The target is the HTH lysR-type domain-containing protein from Mycobacterium kansasii.

Target sequence: MPLSSRMPELASFEIFLAIAQTGSLGGAARELGLTQQAVSKRLAAMEAQVGVTLAARTTRGSQLTPAGVVVAEWAARLLDVASEVDAGLGALRKEGRERIKVVASQTIAEQLMPHWLLSLQDAARRRGDSAPR

Starting nanobody, numbered sequentially along the chain: QVQLVESGGGSVQPGGSLRLSCVVSGYSILIFTIGWFRQVPGKGLEWVSGIRPTRGTTYYADSVKGRFTISQDNAKNTVYLQMNSLKPEDTAMYYCAAGKAYSRDSDEYDYWGKGTQVTVSS

A model of the two together, with the target as the first chain:
Amino acid sequence: MPLSSRMPELASFEIFLAIAQTGSLGGAARELGLTQQAVSKRLAAMEAQVGVTLAARTTRGSQLTPAGVVVAEWAARLLDVASEVDAGLGALRKEGRERIKVVASQTIAEQLMPHWLLSLQDAARRRGDSAPR
Amino acid sequence: QVQLVESGGGSVQPGGSLRLSCVVSGYSILIFTIGWFRQVPGKGLEWVSGIRPTRGTTYYADSVKGRFTISQDNAKNTVYLQMNSLKPEDTAMYYCAAGKAYSRDSDEYDYWGKGTQVTVSS
């Protein structure tokens, strides 16, 4: 089933998780190389998209609502998988560049494939997804 | 608002065992990478072990691999360090720390406990 239009993009989860981990909009901004205004605006947009309040301002910074605590745990899991995929895509680009250089220099270049790529293909073929339960 | 509290340190003979606990309050350990560091007086911090709770992935310094085991109990929001076959060189103040991602660099950890002393001597 397709994801709903209320599902935020990965960047929104990344910013929200940084707010949760640092305890403040300023801390998240510092960690992500963004302004505090940009972080605040992105949090507000995410809350509007999902339809619930996730964090509240306090005298000591930002505190997660009960919904925010749950969403932060989901964001941590989601971003772990996303980071693995991002690293894997980087490895695919490196393998592609090395194959191109070897083909330009030699005729036998296409024999190398990363272990994790083969494992990913096998997992996908077995059940059509690899999402954790 | 995140707090980490270590416990379980003490004195033990060489070859003995201890289990350290790191209880995290405020938020779930699932949003952090948890590391153990140790410090011998007059020396810098040494990374010992780490865990990424969402995956259960564990990491160890070569000096402790095979002797120490890091684990988690999500219901108690706690990370453990089981230390077996202890040696005099394991004597140190042990700290747990929480950060965003795996790193052996102590500067990458945002929250720290106050430490628990481990002493291994005859």
């Amino acid at each position: 089933m397709p994801l709903s239009s209320r599902m935020p993009e990965l960047a929104s989860f990344e910013i929200f998780l940084a707010i949760a981990q640092t305890g403040s909009l300023g801390g998240a901004a510092r960690e992500l190389g963004l302004t505090q205004q940009a972080v605040s605006k992105r949090l507000a947009a995410m809350e509007a998209q999902v339809g619930v309040t996730l964090a509240a301002r306090t005298t000591r910074g930002s505190q997660l609502t009960p919904a925010g605590v749950v969403v932060a745990e989901w964001a941590a899991r989601l971003l772990d998988v996303a980071s693995e995929v991002d690293a894997g895509l980087g490895a695919l680009r490196k393998e592609g560049r090395e194959r191109i250089k070897v083909v330009a220099s030699q005729t036998i270049a296409e024999q190398l494939m990363p272990h994790w790529l083969l494992s990913l293909q096998d997992a996908a073929r077995r059940r059509g997804d690899s999402a954790p339960r | 608002q995140v707090q980490l509290v270590e416990s379980g340190g003490g004195s033990v003979q060489p070859g003995g065992s201890l289990r350290l606990s790191c209880v995290v309050s405020g938020y779930s350990i699932l949003i952090f990478t948890i590391g153990w560091f140790r410090q011998v007086p007059g020396k810098g911090l040494e990374w010992v072990s780490g865990i990424r709770p969402t995956r259960g992935t564990t990491y160890y310094a070569d000096s402790v691999k095979g002797r120490f085991t890091i684990s988690q109990d999500n219901a108690k929001n706690t990370v453990y360090l089981q230390m077996n076959s202890l040696k005099p060189e394991d004597t140190a103040m042990y700290y747990c720390a929480a950060g965003k991602a795996y790193s052996r660099d102590s500067d990458e950890y945002d929250y720290w406990g106050k430490g628990t002393q481990v002493t291994v001597s005859s």

All structures and binding outcomes described here were computed, and none was measured.

## Step 1: L30S

The edit L30S, in CDR1, was predicted to impair binding. Leucine had only grazed the target's E73, A76 and R77, yet with serine the nanobody could not be placed reliably. Such light contacts did not readily explain the loss, and the starting design remained the baseline.

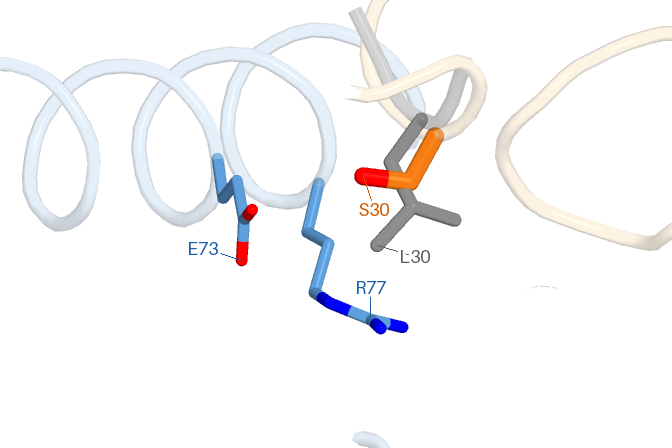
L30S is laid onto the earlier design's pose near target E73 and R77, with the old side chain gray, the new one orange and the target's residues blue. Dashes in these pictures mark polar contacts in a single prediction; the text goes by what most predictions agree on, which may be fewer bonds.

## Step 2: T54S, R55N and D110R

With T54S and R55N in CDR2 and D110R in CDR3, predicted affinity rose, and all three edits entered the baseline. S54 kept threonine's hydrogen bond to target D80 and its contact with A76, but no longer lay against R77. N55 traded arginine's salt bridge with target E84 for a hydrogen bond to D80. Where D110 had lacked a steady partner, R110 rested against target T22 and hydrogen-bonded to its backbone. This step alone could not apportion the credit.

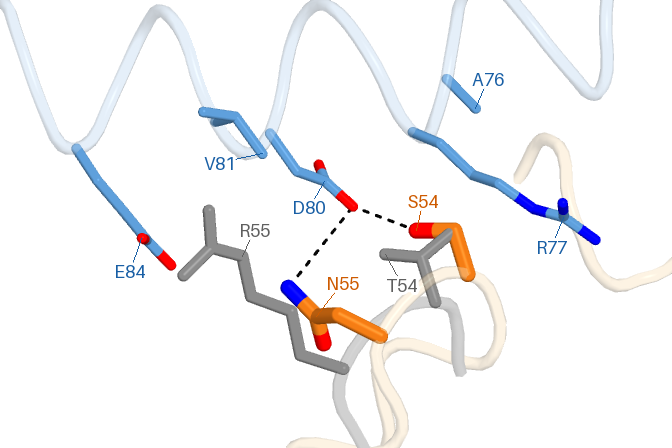
T54S and R55N are shown with target A76, R77, D80 and E84.

## Step 3: I31W, S54A and Y111N

Combining I31W, S54A and Y111N, one in each CDR, gave a far poorer predicted binder with no dependable pose. I31 had nestled among target L17, A20, A72 and E73, where tryptophan may have been too bulky. Alanine could not supply S54's hydrogen bond to target D80, and asparagine may have been too short to replace Y111's bond to the backbone of target Q21. Any of these could have been responsible.

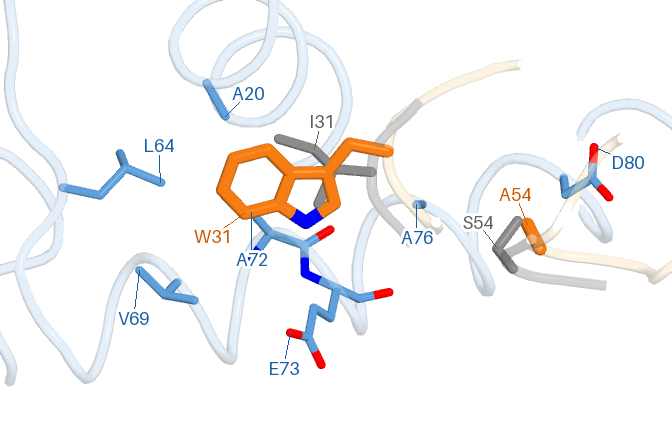
I31W and S54A are shown with target A20, A72, E73, A76 and D80.

## Step 4: R110D

Reverting the CDR3 position with R110D made predicted affinity fall. Arginine's packing and backbone hydrogen bond at target T22 gave way to a faint contact with Q21. This isolated one edit from step 2 and suggested that the long, basic side chain had contributed to that gain. R110 was retained.

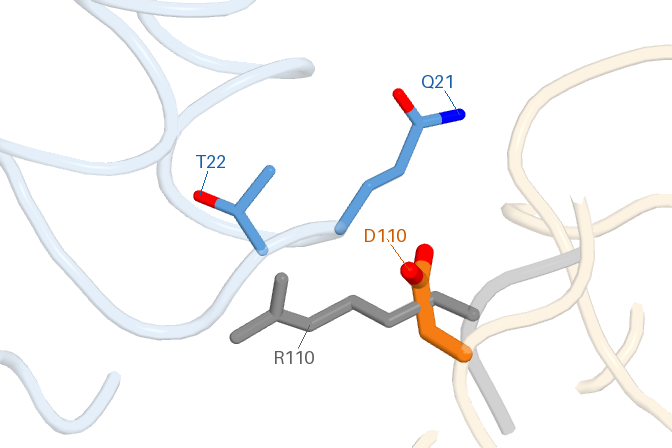
R110D is shown beside target Q21 and T22.

## Step 5: F32V

The CDR1 edit F32V left predicted binding essentially unchanged and was not adopted. Phenylalanine had leaned on target Q21, whereas valine found no consistent partner. The binder's Y27 also lost its hold on target L64, and R110 its hydrogen bond to target T22. Apparently none of these contacts was indispensable.

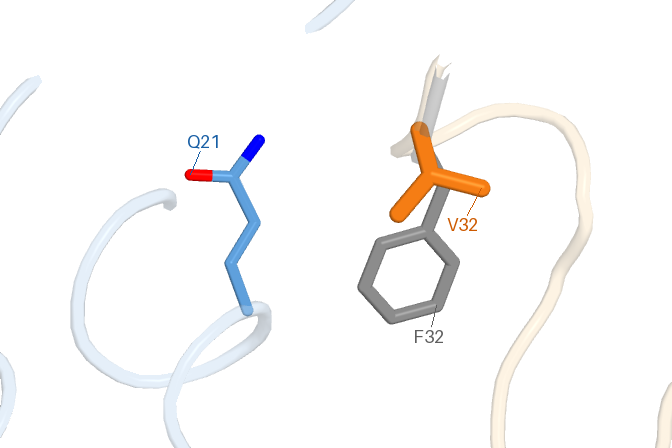
F32V is shown beside target Q21.

## Step 6: S54E

After S54E in CDR2, the modelled interface deteriorated sharply. Serine had hydrogen-bonded to target D80, while glutamate brought a negative charge up against that same acid, making repulsion a likely cause. Among other shifts, the binder's E108 approached the like-charged target E31, and Y111 lost its bond to target Q21. New packing by the binder's Y27 and I31 did not compensate.

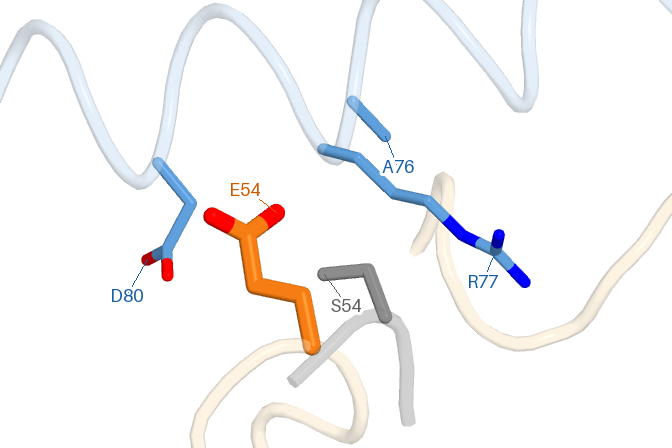
S54E is shown with target A76, R77 and D80.

## Step 7: K100Y

The variant carrying K100Y in CDR3 was expected to be a much weaker binder. Lysine had lain against target Q21 and formed a salt bridge with target E31. With tyrosine, no trustworthy arrangement of the complex emerged, plausibly because a neutral ring could not replace the charge pair.

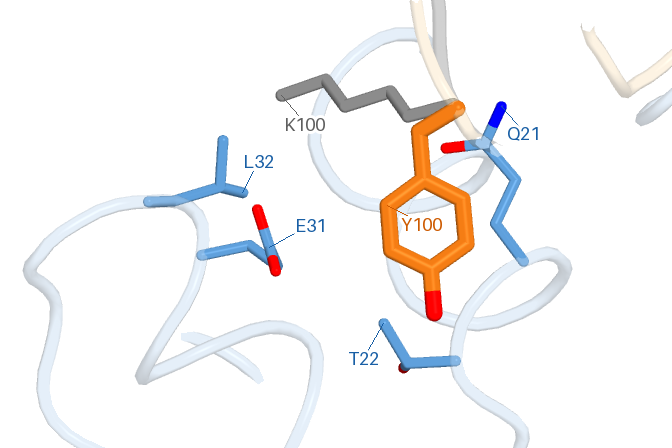
K100Y is shown with the target's Q21, T22, E31 and L32.

## Step 8: L30F, R52T and Y111R

Together, L30F, R52T and Y111R were predicted to impair binding severely. In the baseline, L30 had touched target E73, R52 in CDR2 had formed a salt bridge with target D80, and Y111 had bonded to the backbone of target Q21. The variant's placement was uncertain. Removing the charge at position 52 was a plausible cause, but its effect could not be separated from the others.

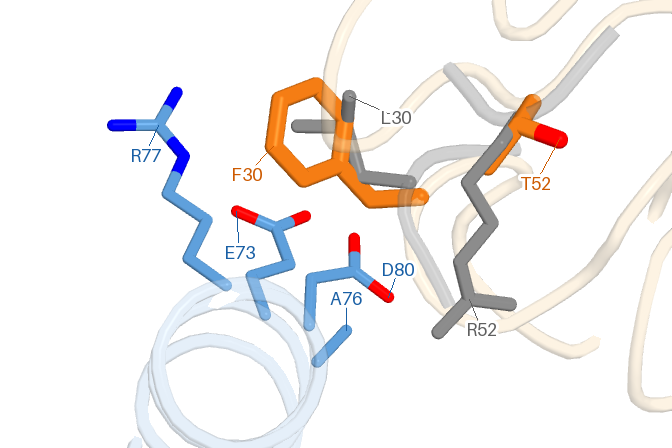
L30F and R52T are shown with target E73, A76, R77 and D80.

## Step 9: Y27I

Y27I, in CDR1, produced a far better predicted binder, which became the baseline. Tyrosine had rested on target L64 and hydrogen-bonded to its backbone, while isoleucine merely brushed target A20 and Q21. K100 also lost its packing against target Q21, and R110 its hydrogen bond to target T22. The contacts did not explain this large gain, a reminder that more contacts need not mean a better design.

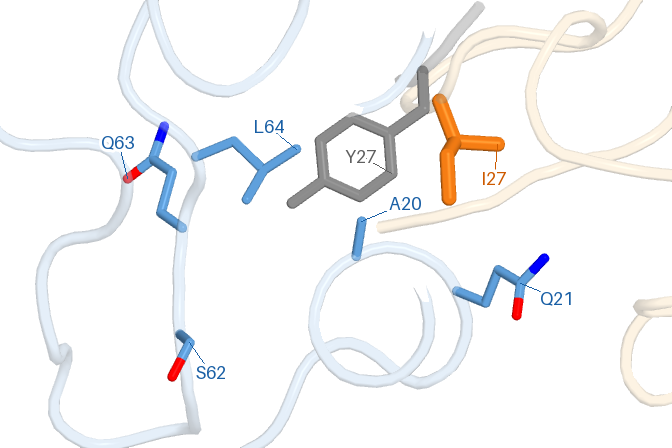
Y27I is shown with target A20, Q21, S62, Q63 and L64.

## Step 10: S28D, F32Y and R52N

Predicted affinity fell steeply with S28D and F32Y in CDR1 plus R52N in CDR2, and the binding position became unclear. S28 had hydrogen-bonded to target E73, which might repel an aspartate. F32 had contacted target Q21, and asparagine could not preserve R52's salt bridge with target D80. Two edits thus made the binder more negative opposite acidic residues, though neither was tested alone.

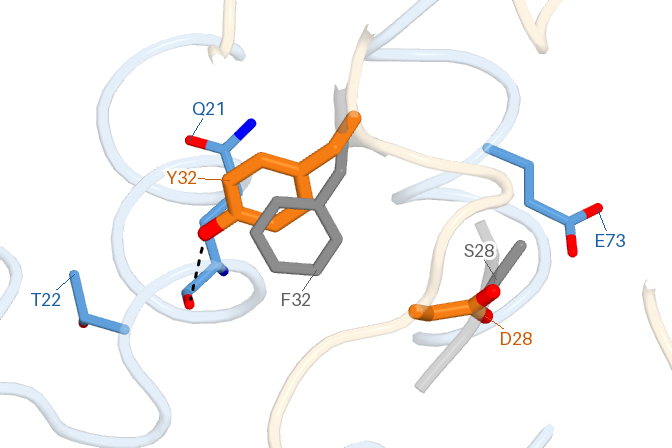
F32Y and S28D are shown with target Q21, T22 and E73.

## Step 11: I31S

The single CDR1 edit I31S was predicted to impair binding greatly. Isoleucine had fitted among target L17, A20, Q21, A72 and E73, with a backbone hydrogen bond to Q21. The serine variant had no reliable pose, probably because a small polar group could not cover this partly hydrophobic patch between helices.

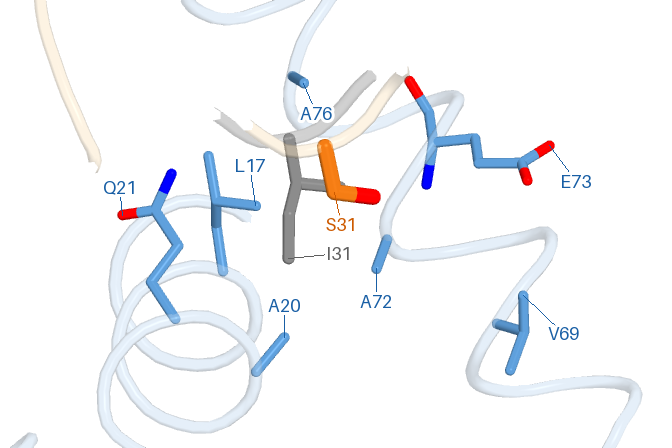
I31S is shown among target L17, A20, Q21, A72 and E73.

## Step 12: S54F

S54F in CDR2 yielded a much poorer predicted binder. The ring settled against target R77 and D80, but serine's hydrogen bond to D80 and contact with A76 were gone. Taken with S54E, this suggested that the site suited a small hydrogen-bond donor, and that bulk was no substitute.

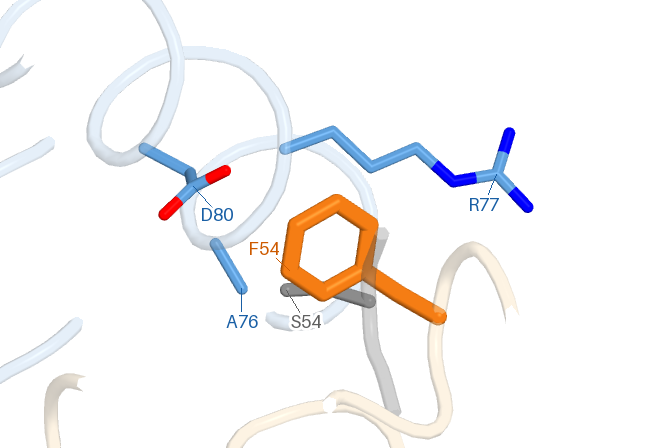
S54F is shown with target A76, R77 and D80.

## Step 13: F32L

The modelled interface improved with F32L, and this CDR1 edit joined the baseline. Leucine met target Q21 more lightly than phenylalanine had, while the binder's I27 now packed against that residue. Leucine may have let its neighbour settle closer. Valine had brought no gain on an earlier baseline, so the benefit may have depended on leucine's shape or on having I27.

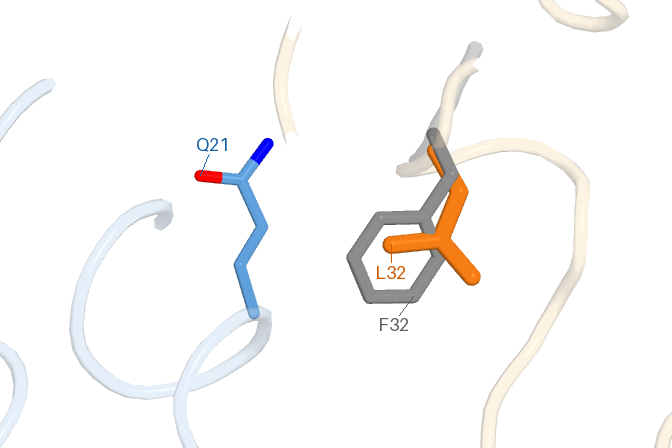
F32L is shown beside target Q21.

## Step 14: L30I, L32Q and R52H

A design with L30I, L32Q and R52H was expected to be a far weaker binder, and it could not be positioned with confidence. L30 had lain against target E73, and L32 had skimmed target Q21. Histidine, shorter than arginine and mostly neutral, was unlikely to sustain R52's salt bridge with target D80, although the CDR1 edits could also have mattered.

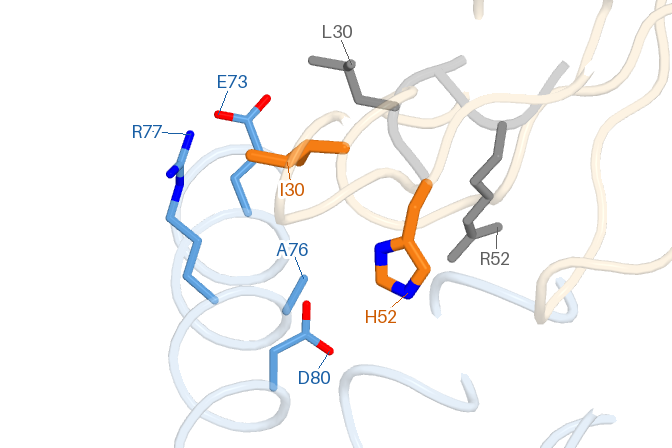
L30I and R52H are shown with target E73, A76, R77 and D80.

## Step 15: R110H

With R110H in CDR3, predicted affinity fell. In this baseline, arginine both rested on target T22 and formed a salt bridge with target E31, which histidine scarcely reached. As with aspartate in step 4, the result pointed to a preference for length and positive charge.

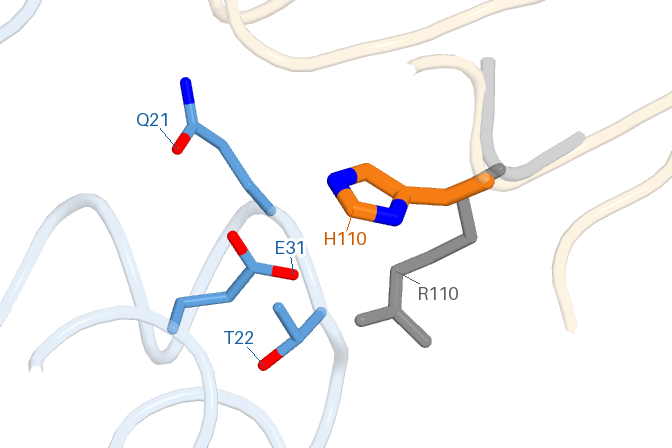
R110H is shown with target Q21, T22 and E31.

## Step 16: I27V

I27V in CDR1 made for a poorer predicted binder. Isoleucine had pressed against target Q21, whereas valine, one carbon smaller, made only glancing contact with target A20. Since the larger tyrosine had also fared worse than isoleucine, the position seemed to favor an aliphatic side chain of intermediate size.

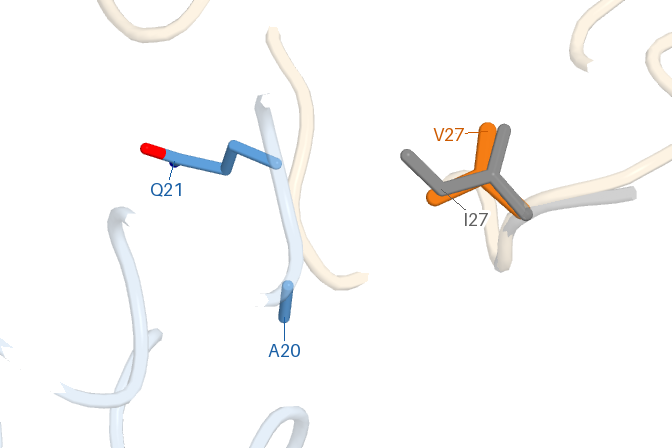
I27V is shown beside target A20 and Q21.

## Step 17: R52L

The modelled interface deteriorated drastically with R52L in CDR2. Leucine could not form arginine's salt bridge with target D80, and no convincing pose remained. Unlike steps 8, 10 and 14, this step changed position 52 alone, supporting the inference that losing arginine had hurt those combinations too.

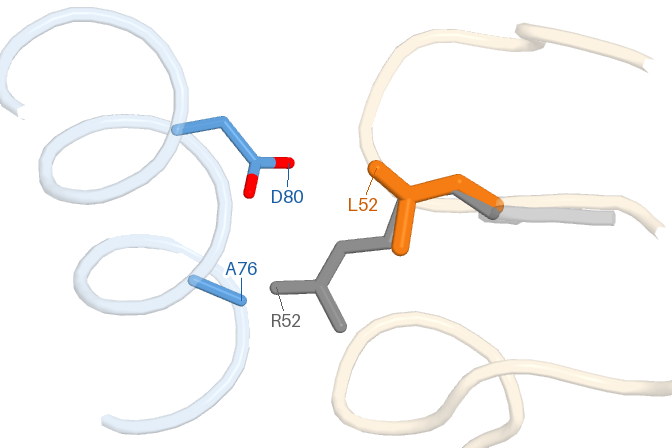
R52L is shown with target A76 and D80.

## Step 18: I31P

Predicted affinity dropped sharply with I31P in CDR1. Isoleucine had contacted target L17, A20, Q21, A72, E73 and A76 and made a backbone hydrogen bond to Q21, while the proline variant lacked a well-defined placement. Proline restricts the backbone and has no amide hydrogen, so it may have distorted the loop as well as giving up packing, as serine presumably had.

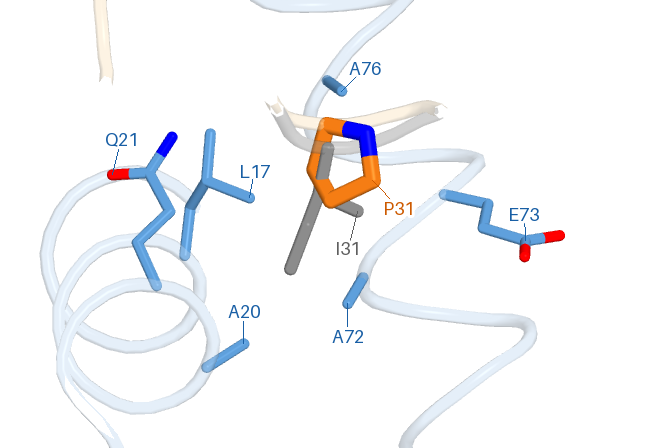
I31P is laid onto the earlier design's pose among target L17, A20, Q21, A72, E73 and A76.

## The final design and what the target favored

The best design was the baseline from step 13, carrying Y27I, F32L, T54S, R55N and D110R. It was a far better predicted binder than the start, with a confidently modelled interface.

Final sequence: QVQLVESGGGSVQPGGSLRLSCVVSGISILILTIGWFRQVPGKGLEWVSGIRPSNGTTYYADSVKGRFTISQDNAKNTVYLQMNSLKPEDTAMYYCAAGKAYSRDSDEYRYWGKGTQVTVSS

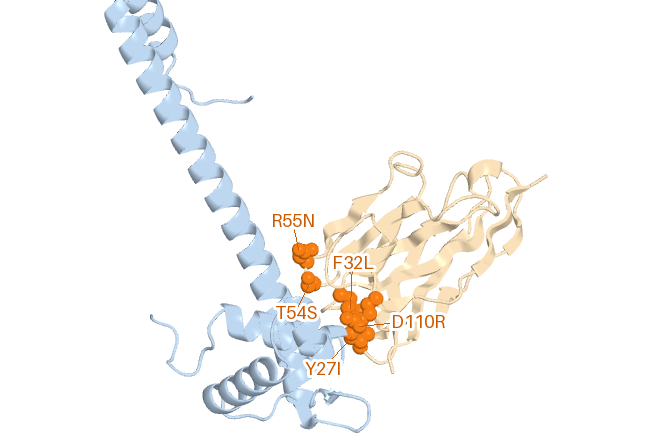
The whole final complex is shown with the target pale blue, the binder pale orange and the side chains that differ from the start as orange spheres.

In CDR1, the predictions favored aliphatic side chains: isoleucine at 31 between the target's helices, isoleucine at 27 and leucine at 32 near target Q21, and leucine at 30 beside target E73. In CDR2, they favored surrounding target D80 with arginine at 52 and a small hydrogen-bond donor at 54. In CDR3, they favored long, positive side chains at 100 and 110 facing target E31. The binder's S28, N55 and Y111 added hydrogen bonds, though none was edited alone.

The predictions argued against serine or proline at binder position 31, an acid or a bulky ring at 54, and removal of the positive charge at 52, 100 or 110.